# Substitutions in a minibinder against a MobA-like NTP transferase domain

The site on this Acetobacter MobA-like NTP transferase domain-containing protein poses a mixed chemical problem: a binder must satisfy the backbone groups of an exposed strand, cover nearby helices bearing small side chains, and accommodate charges at the rim. All structures and binding effects described here are computed, not measured.

Target sequence: MQGMRAPLFGLVLTGGLSQRMGTDKAALPYAGRPQLVRAFTLLSARVASCFVSLREAQCHDPLRRQYPVIVDTLENCGPTAGLVAAHTAYPEAAWLVLACDMPLMDGASLDALIAARDPRYHAVAFRSAYDGLPEPLCTIWEPPALALLCQQVTAGALSPRKVLTGETTRVLSARNPAVLNNVNTGEERERAVEMMENRRDGVCGE

Starting binder, 77 residues: QIYFSIKFGKNVKVTITARKDGFSIEIEFRVKLGNLIIKAKIIYYFKKPISEEEIKEFKKKLKERAKKIFKYYKFLQ

Predicted starting complex, target first:
């Protein structure tokens, strides 16, 4: 049964730059490496093919150009544009999606999503500790869920969360909910860096 | 710096661009879903020259992929 599943590809979402600060979140370093590099490394180790999602205006960016890219072309769709573009390019693939604003995400959490893939479900997502709803930006999307997303876009419904709140989404609780923390401000980044240092130093000691 | 551009019908365009340190391949697919025209664009970057054999192999794979994409989106209509 599992040998007949859609091949799993990876998609790093790099849209959603902070307009207030003009900061490219994909370029921000964590533990000495740009977040895009860290996210791509996590996904590419676990998937058959991995891509960076970007907007047309970002095609000349040297950081993003070191990886295969999928250019999203739908206007004003947020992360849905990247998902639709990925599905259009490879309609037979499932997609493990990770946004750059989750610098605390780790391999064990991604492995838990992958292990939870099941033919009865069209998506695998963590429950957000923030609002109790499925997290859309660290998620496995199977082809049927992406097909539904594409169809609802033609009807003007652009939210990926709407697809994920359906009965065919398998929702997991993250072992460490902090892996889902979004980092969008300098203050949040400082907190995330502190949390990374504590994990490396062994918060409980030995 | 376009090296050459190839179209497969009106819905697939492939552009290979020479650069000082390599080349890039840009592949654009255009599909209709209801009243929307959806474009998907993939760009690969390579730091070495592409061989003629690799170009031939890529053209064949792209033709096969284009058929799968258009068949699928026709089904979604």
């Amino acid at each position: 049964m599992q040998g007949m599943r859609a091949p799993l590809f990876g998609l790093v979402l790099t849209g959603g730059l902070s307009q207030r600060m003009g900061t490219d979140k994909a370029a921000l370093p964590y533990a000495g490496r740009p977040q895009l590099v860290r996210a791509f490394t996590l996904l590419s180790a676990r998937v058959a093919s991995c891509f960076v999602s970007l907007r047309e205006a970002q095609c000349h960016d040297p950081l993003r150009r070191q990886y295969p890219v999928i250019v999203d072309t739908l206007e004003n769709c947020g992360p849905t544009a990247g998902l639709v573009a990925a599905h259009t390019a490879y309609p037979e693939a499932a997609w493990l999606v990770l946004a750059c604003d989750m610098p605390l995400m780790d391999g064990a959490s991604l492995d838990a999503l992958i292990a939870a893939r099941d033919p009865r479900y069209h998506a695998v997502a963590f429950r957000s500790a923030y609002d109790g709803l499925p997290e859309p930006l660290c998620t496995i999307w199977e082809p049927p869920a992406l097909a539904l997303l594409c169809q609802q876009v033609t009807a003007g419904a652009l939210s990926p969360r709407k697809v994920l709140t359906g009965e065919t989404t398998r929702v997991l609780s993250a072992r460490n909910p902090a892996v889902l923390n979004n980092v969008n401000t300098g203050e949040e980044r400082e907190r995330a860096v502190e949390m990374m240092e504590n994990r490396r130093d062994g918060v409980c000691g030995e | 710096q376009i090296y050459f551009s190839i179209k497969f019908g009106k819905n697939v365009k492939v552009t290979i661009t020479a650069r000082k340190d390599g080349f890039s391949i840009e592949i654009e697919f255009r599909v209709k879903l209801g009243n929307l025209i959806i474009k998907a664009k993939i760009i690969y970057y390579f730091k070495k020259p592409i061989s003629e054999e690799e170009i031939k192999e890529f053209k064949k794979k792209l033709k096969e992929r284009a058929k799968k994409i258009f068949k699928y989106y026709k089904f979604l209509q």

Initially, the binder's fifth strand pairs with the target's Val69 and Val71, while its helix lies against target residues 87–92. Every substitution is made in the binder, on the working design, meaning the best so far.

## R65L and Y72V

In the binder's helix, Arg65 hydrogen-bonds to the backbone of target Ala89, lies against Tyr90 and forms a salt bridge with Glu92. Binder Tyr72 hydrogen-bonds to target His87 and covers Pro91. Computationally, the mutant binds far less favorably than the working design and is dropped. Neither replacement keeps a steady contact, and binder Ile69 and Tyr73 also disengage, suggesting that the long polar side chains help anchor the helix.

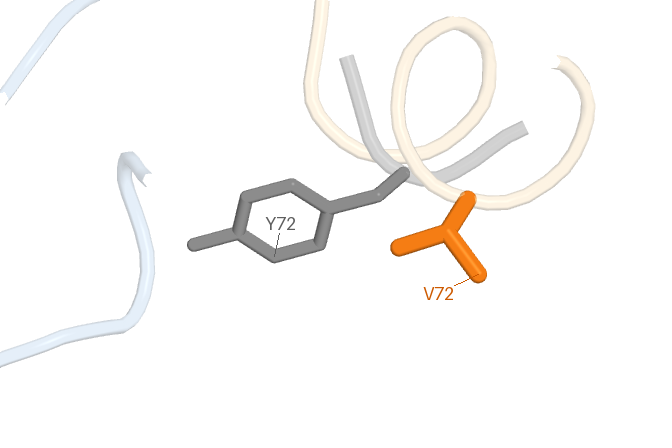
Y72V, with the old binder overlaid on the new pose (old side chain gray, new orange); target residues, blue in close-ups, are too distant to appear. Throughout, dashed lines are the polar contacts of just the one model drawn; the discussion ignores those that don't recur across predictions.

## L36I, Y45W and Y73F

Binder Leu36 rests on target Thr154. Tyr45, on the pairing strand, hydrogen-bonds to the backbone of target Cys59 and contacts Arg65 and Val69, while helical Tyr73 hydrogen-bonds to target Thr88. The mutant should bind more avidly and becomes the working design. Ile36 keeps its partner, Trp45 lies against target Arg65 and bonds to its backbone, and Phe73 covers Thr88 without a hydroxyl. An indole plausibly suits the arginine, although no single substitution can be credited.

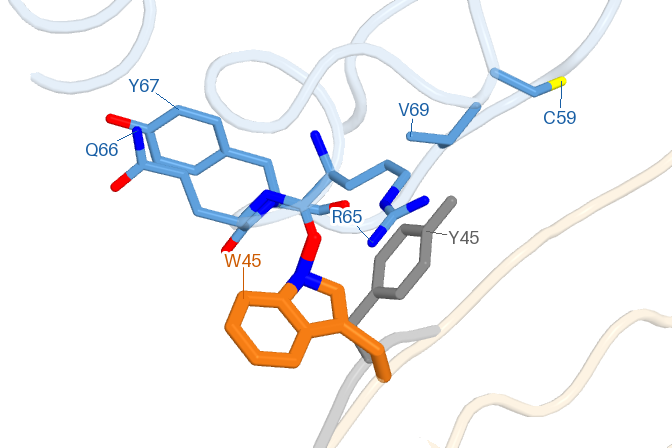
Y45W with target Cys59, Arg65, Tyr67 and Val69.

## L33V and I42L

Binder Leu33, on the third strand, reaches target Cys150 and Thr154; Ile42, on the pairing strand, meets target Phe51, Ala89 and Tyr90. Of the two designs, the predicted better binder is by far the working design. Leu42 keeps those partners and adds Ile70, whereas Val33 loses Cys150, making the shortening at 33 the likelier cause.

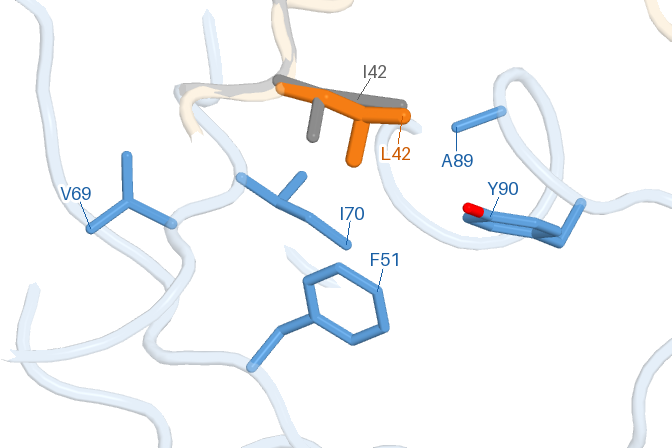
I42L with target Phe51, Ile70, Ala89 and Tyr90.

## W45H, Y72K and L76N

Binder Trp45 engages target Arg65, Tyr72 engages His87 and Pro91, and Leu76, near the helix's end, makes a backbone hydrogen bond to Gln151. In the model, the mutant binds much less favorably and is set aside. His45 still holds target Arg65, but Lys72 loses His87 and Asn76 only grazes Ala147, so a loosened helix may be responsible.

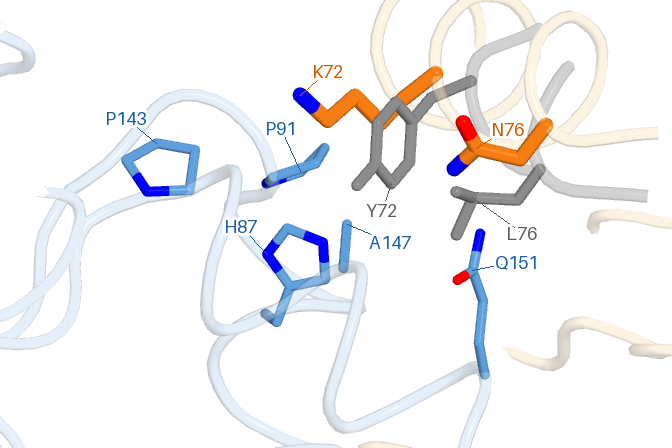
Y72K and L76N with target His87, Pro91, Ala147 and Gln151.

## R19T, I38L and K41R

Binder Arg19 sits near the like-charged target Arg65, and Ile38 contacts target Val84 and Thr88. Binder Lys41 pairs with the backbone of target Val71 and forms a salt bridge with Glu56. The mutant should bind about as well as the working design, which stays. Thr19 removes the charge opposition, Leu38 trades Thr88 for Cys150, and Arg41 preserves lysine's interactions, suggesting that either cation serves.

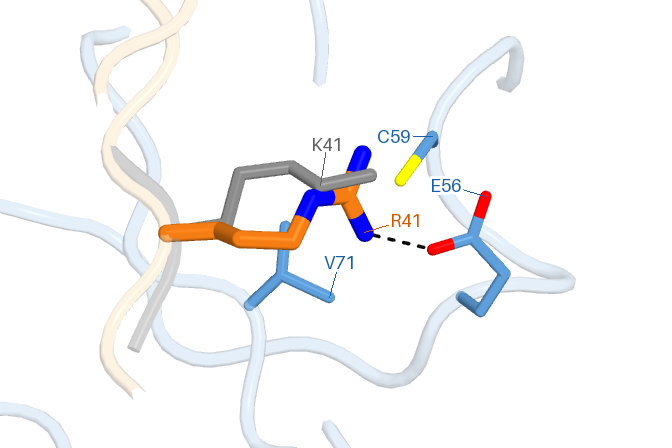
K41R with target Glu56, Cys59 and Val71.

## I43H and F73Y

Binder Ile43 pairs with the backbone of target Val69 and rests on Val71; Phe73 covers target Thr88. Of the two designs, the working design is predicted to bind better. His43 keeps the pairing but shifts from Val71 to Val69, binder Trp45 stops packing on target Arg65, and Tyr73 regains its hydrogen bond. A polar ring may suit the valines poorly.

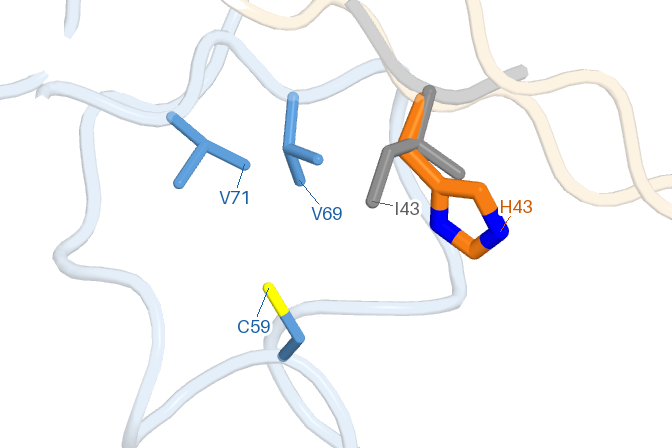
I43H with target Cys59, Val69 and Val71.

## I38L and I42L

Binder Ile38 lies on target Val84 and Thr88, and Ile42 on Phe51, Ala89 and Tyr90. Computationally, the mutant binds more favorably and becomes the working design. Leu38 contacts Val84 and Cys150, while Leu42 exchanges Phe51 for Ile70. Branching farther from the backbone may fit these nonpolar surfaces better. The result also strengthens the case against L33V, which accompanied I42L earlier.

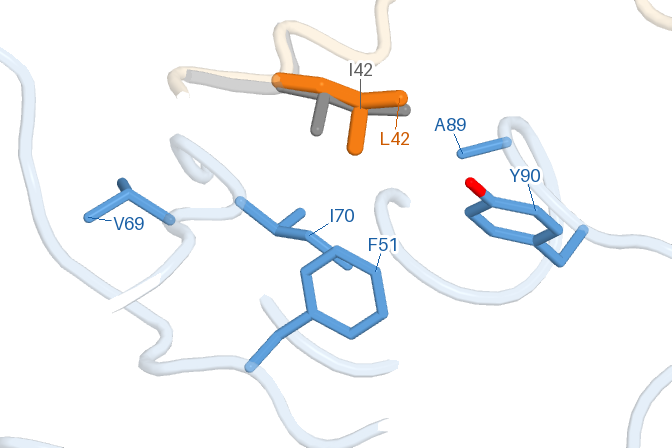
I42L with target Phe51, Ile70, Ala89 and Tyr90.

## L33S, N35Q and A40T

Binder Leu33 covers target Cys150 and Thr154, loop residue Asn35 brushes Thr154, and Ala40 sits against target Ala85, Thr88 and Ala89. The mutant should bind far less avidly and is discarded. Thr40 retains its neighbors and bonds to the Ala85 backbone, but Ser33 and Gln35 make no steady contact, and binder Leu76 releases target Gln151. Lost nonpolar bulk at 33 is again a likely contributor.

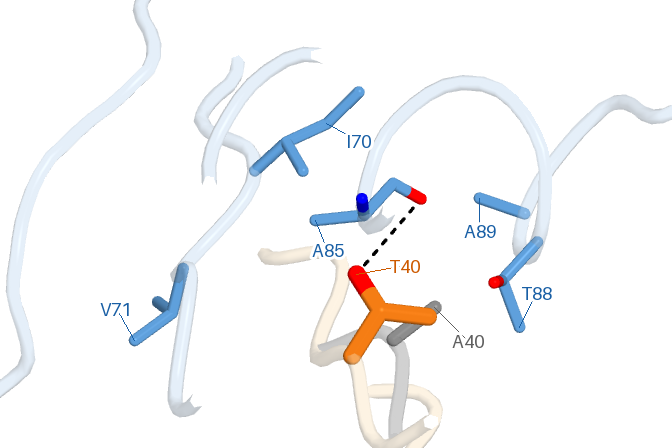
A40T with target Ala85, Thr88 and Ala89.

## N35Y and R65D

Binder Asn35 is marginal to the interface, whereas binder Arg65 engages target Ala89, Tyr90 and Glu92. The working design is by far the better predicted binder. The mutant cannot be placed reliably, so its contacts are unknown, but a carboxylate would be expected to repel Glu92.

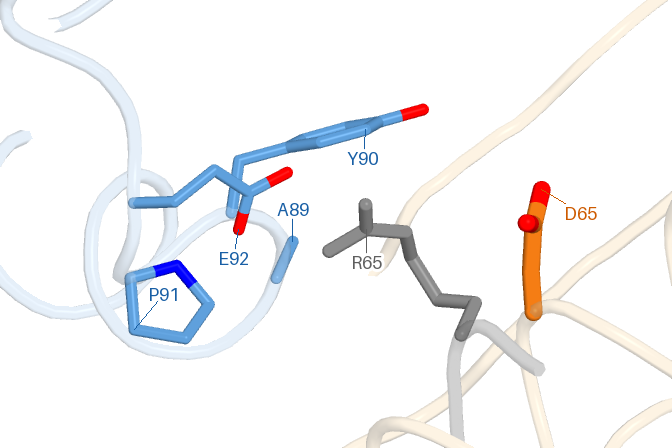
R65D overlaid on the earlier design's pose, with target Ala89, Tyr90 and Glu92.

## A18Q, S24E and L76K

Binder strand residues Ala18 and Ser24 have no steady partners; Leu76 rests on target Ala147 and Gln151. Computationally, the mutant binds far less favorably and is not kept. Gln18 stays unengaged and Glu24 gains a salt bridge with target Arg65, but Lys76 loses contact. The new ion pair apparently cannot offset the missing leucine.

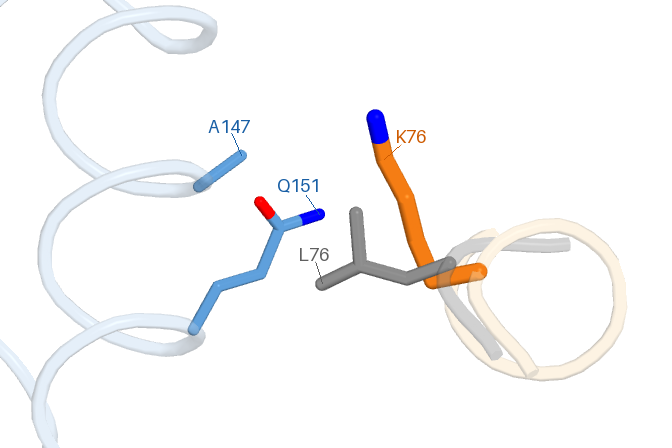
L76K with target Ala147 and Gln151.

## A40P, W45F and F73Y

Binder Ala40 contacts target Ala85, Thr88 and Ala89, Trp45 bonds to the backbone of target Arg65 and Tyr67, and Phe73 covers Thr88. The mutant should bind much as the working design does, so that design stays. Pro40 keeps Ala85 and Thr88, Phe45 lies on Arg65 without hydrogen bonds, and Tyr73 bonds to Thr88. Gains and losses may cancel.

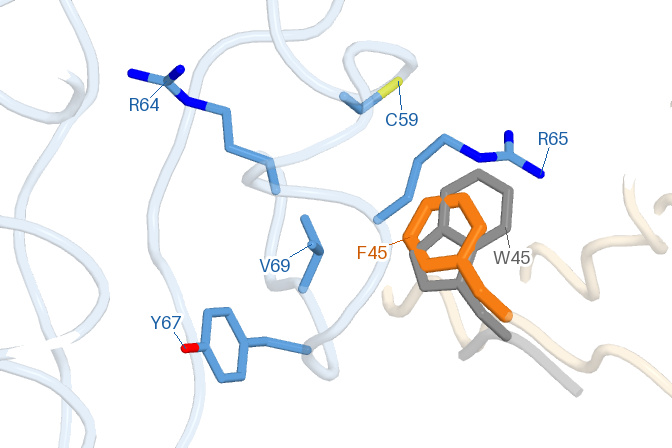
W45F with target Arg65, Tyr67 and Val69.

## I43E, W45Y and K68I

Binder Ile43 covers target Val69 and Val71, Trp45 lies on target Arg65, and helical Lys68 skims target Pro91 and Glu92. The prediction strongly favors the working design. Glu43 forms a salt bridge with that arginine but stops packing on Val69, Tyr45 only grazes the arginine, and Ile68 remains peripheral. A charge beside the valines and the loss of the indole are both plausible costs.

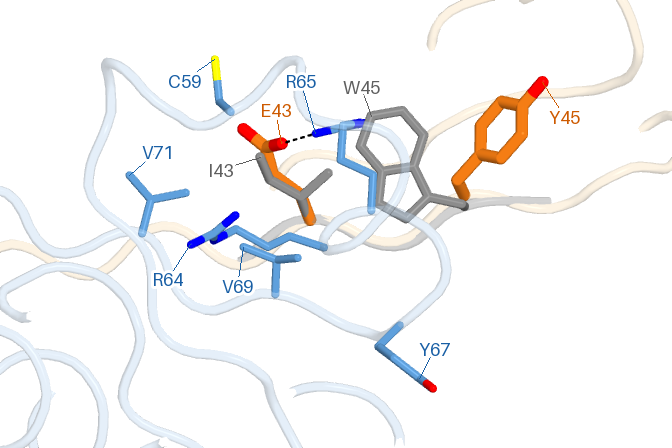
I43E and W45Y with target Arg65, Val69 and Val71.

## F4R, A40P and E54Q

Binder Phe4, on the first strand, and helical Glu54 lack steady target contacts; Ala40 meets target Ala85, Thr88 and Ala89. In the model, the mutant binds more favorably and becomes the working design. Pro40 rests on Ala85 and Thr88, binder Val31 and Leu38 gain Thr88, and Leu38 also reaches target Leu74. Proline may stiffen the loop usefully, but Arg4 and Gln54, though unengaged, could contribute in ways the contacts do not show.

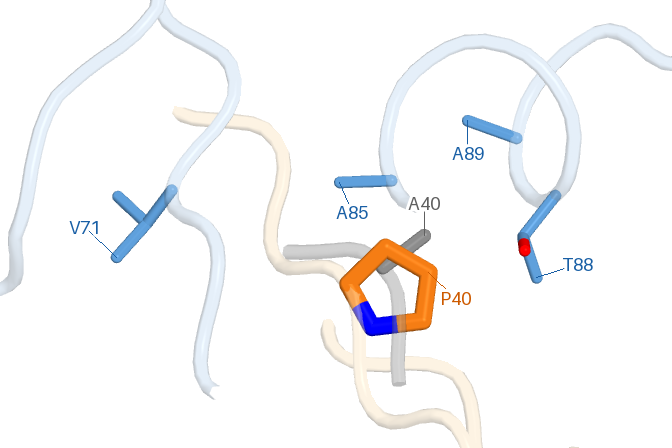
A40P with target Ala85, Thr88 and Ala89.

## A18Q, K68I and Q77N

Binder Ala18 and terminal Gln77 lack steady partners, and Lys68 skims target Glu92. The mutant should bind comparably to the working design, which is retained. Only Ile68 engages, against target Pro91. These positions seem tolerant, pointing away from A18Q and K68I as causes of the earlier losses.

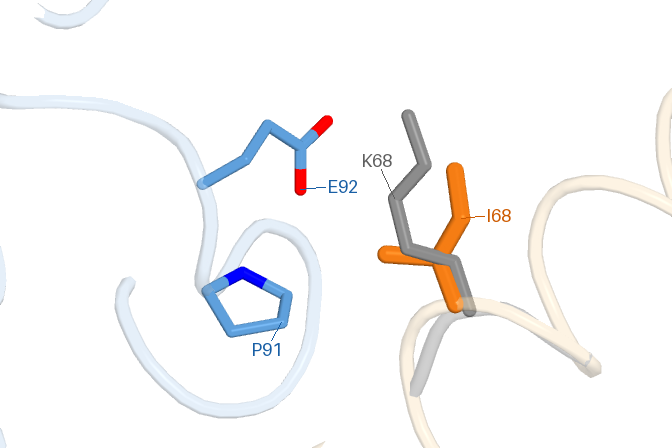
K68I with target Pro91 and Glu92.

## L42Y, F73A and L76I

Binder Leu42 sits among target Ile70, Ala89 and Tyr90, Phe73 covers Thr88, and Leu76 holds Gln151. Of the two designs, the working design is predicted to bind much better. Tyr42 touches only Phe51, Ala73 disengages, and Ile76 merely brushes the target. Tyrosine may be too large and alanine too small for their places.

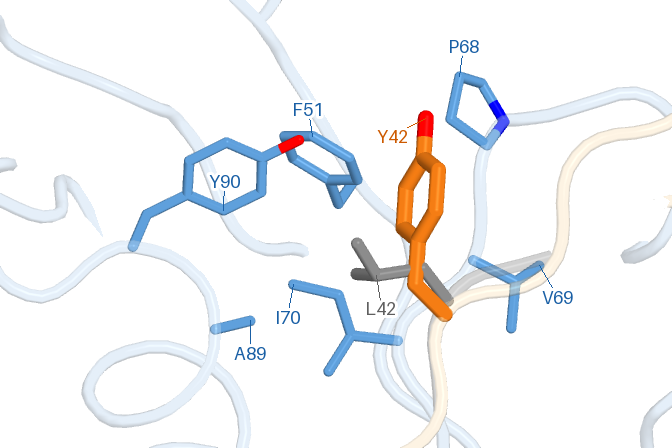
L42Y with target Phe51, Ile70, Ala89 and Tyr90.

## L33N, P40Q and Y44M

Binder Leu33 covers target Cys150 and Thr154, and Pro40 covers Ala85 and Thr88. Tyr44, on the pairing strand, contacts target Phe51 and Pro68 and hydrogen-bonds to Tyr90. Computationally, the mutant binds far less favorably and is dropped. No dependable pose emerges, perhaps because separate parts of the interface are disturbed at once.

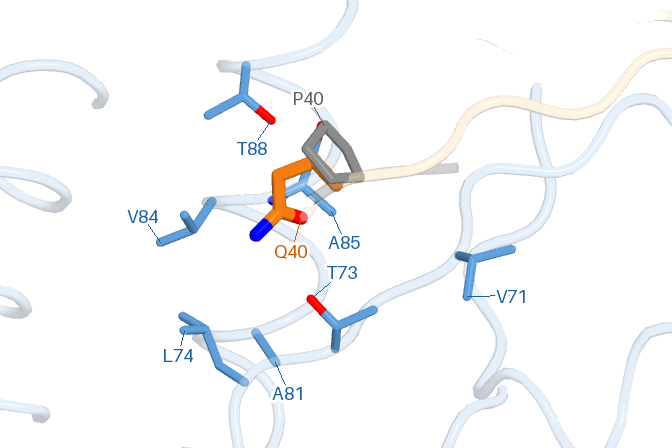
P40Q with target Val84, Ala85 and Thr88.

## W45S, K68E and L76I

Binder Trp45 lies against target Cys59 and Arg65, Lys68 skims Glu92, and Leu76 holds Gln151. The mutant should bind far less avidly than the working design, which stays. Ser45 hydrogen-bonds to target Arg65 without covering it, and binder Asp21 loses its salt bridge to that arginine. Glu68 approaches the like-charged Glu92, and Ile76 disengages. Each change could contribute.

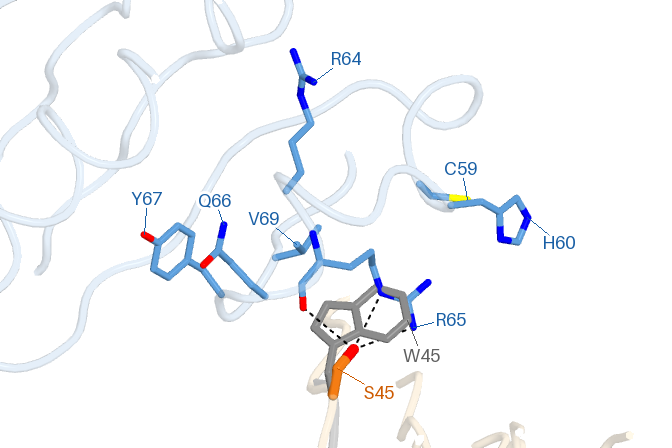
W45S with target Cys59, Arg65 and Tyr67.

## The final design

The best design carries F4R, L36I, I38L, A40P, I42L, Y45W, E54Q and Y73F. It has a confidently modelled interface and is predicted to bind far better than the starting binder.

Final sequence: QIYRSIKFGKNVKVTITARKDGFSIEIEFRVKLGNIILKPKLIYWFKKPISEEQIKEFKKKLKERAKKIFKYFKFLQ

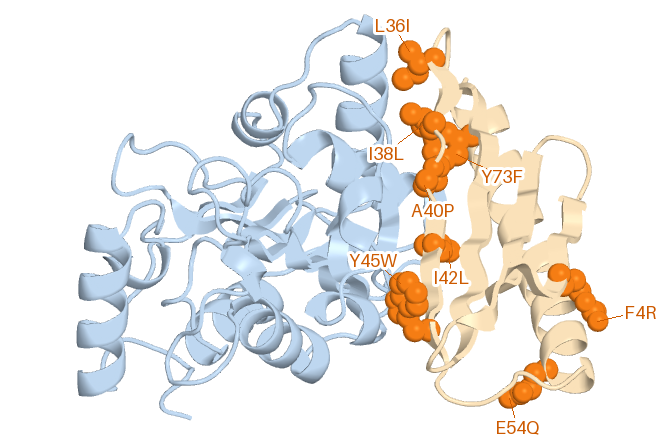
The final complex, target pale blue and binder pale orange, with side chains that differ from the start as orange spheres.

## What the target asks of a binder

The predictions favor a strand paired with target Val69 and Val71, carrying a cation at binder position 41 for Glu56, aliphatic residues at 42 and 43, Tyr44 against Phe51 and Tyr90, and an aromatic at 45, with tryptophan in the best design, against target Arg65. Against the target's helices, they favor leucines at binder positions 33, 38 and 76 and a compact alanine or proline at 40. On the binder's helix, they favor Arg65 for target Glu92, Tyr72 for His87, and an aromatic at 73 for Thr88.

Because substitutions were tested in groups, individual preferences remain inferences. The predictions argue against shortening binder Leu33, replacing Leu76, putting polar side chains at 43, or placing acids near target Glu92. Added salt bridges or hydrogen bonds do not appear to compensate for lost nonpolar packing.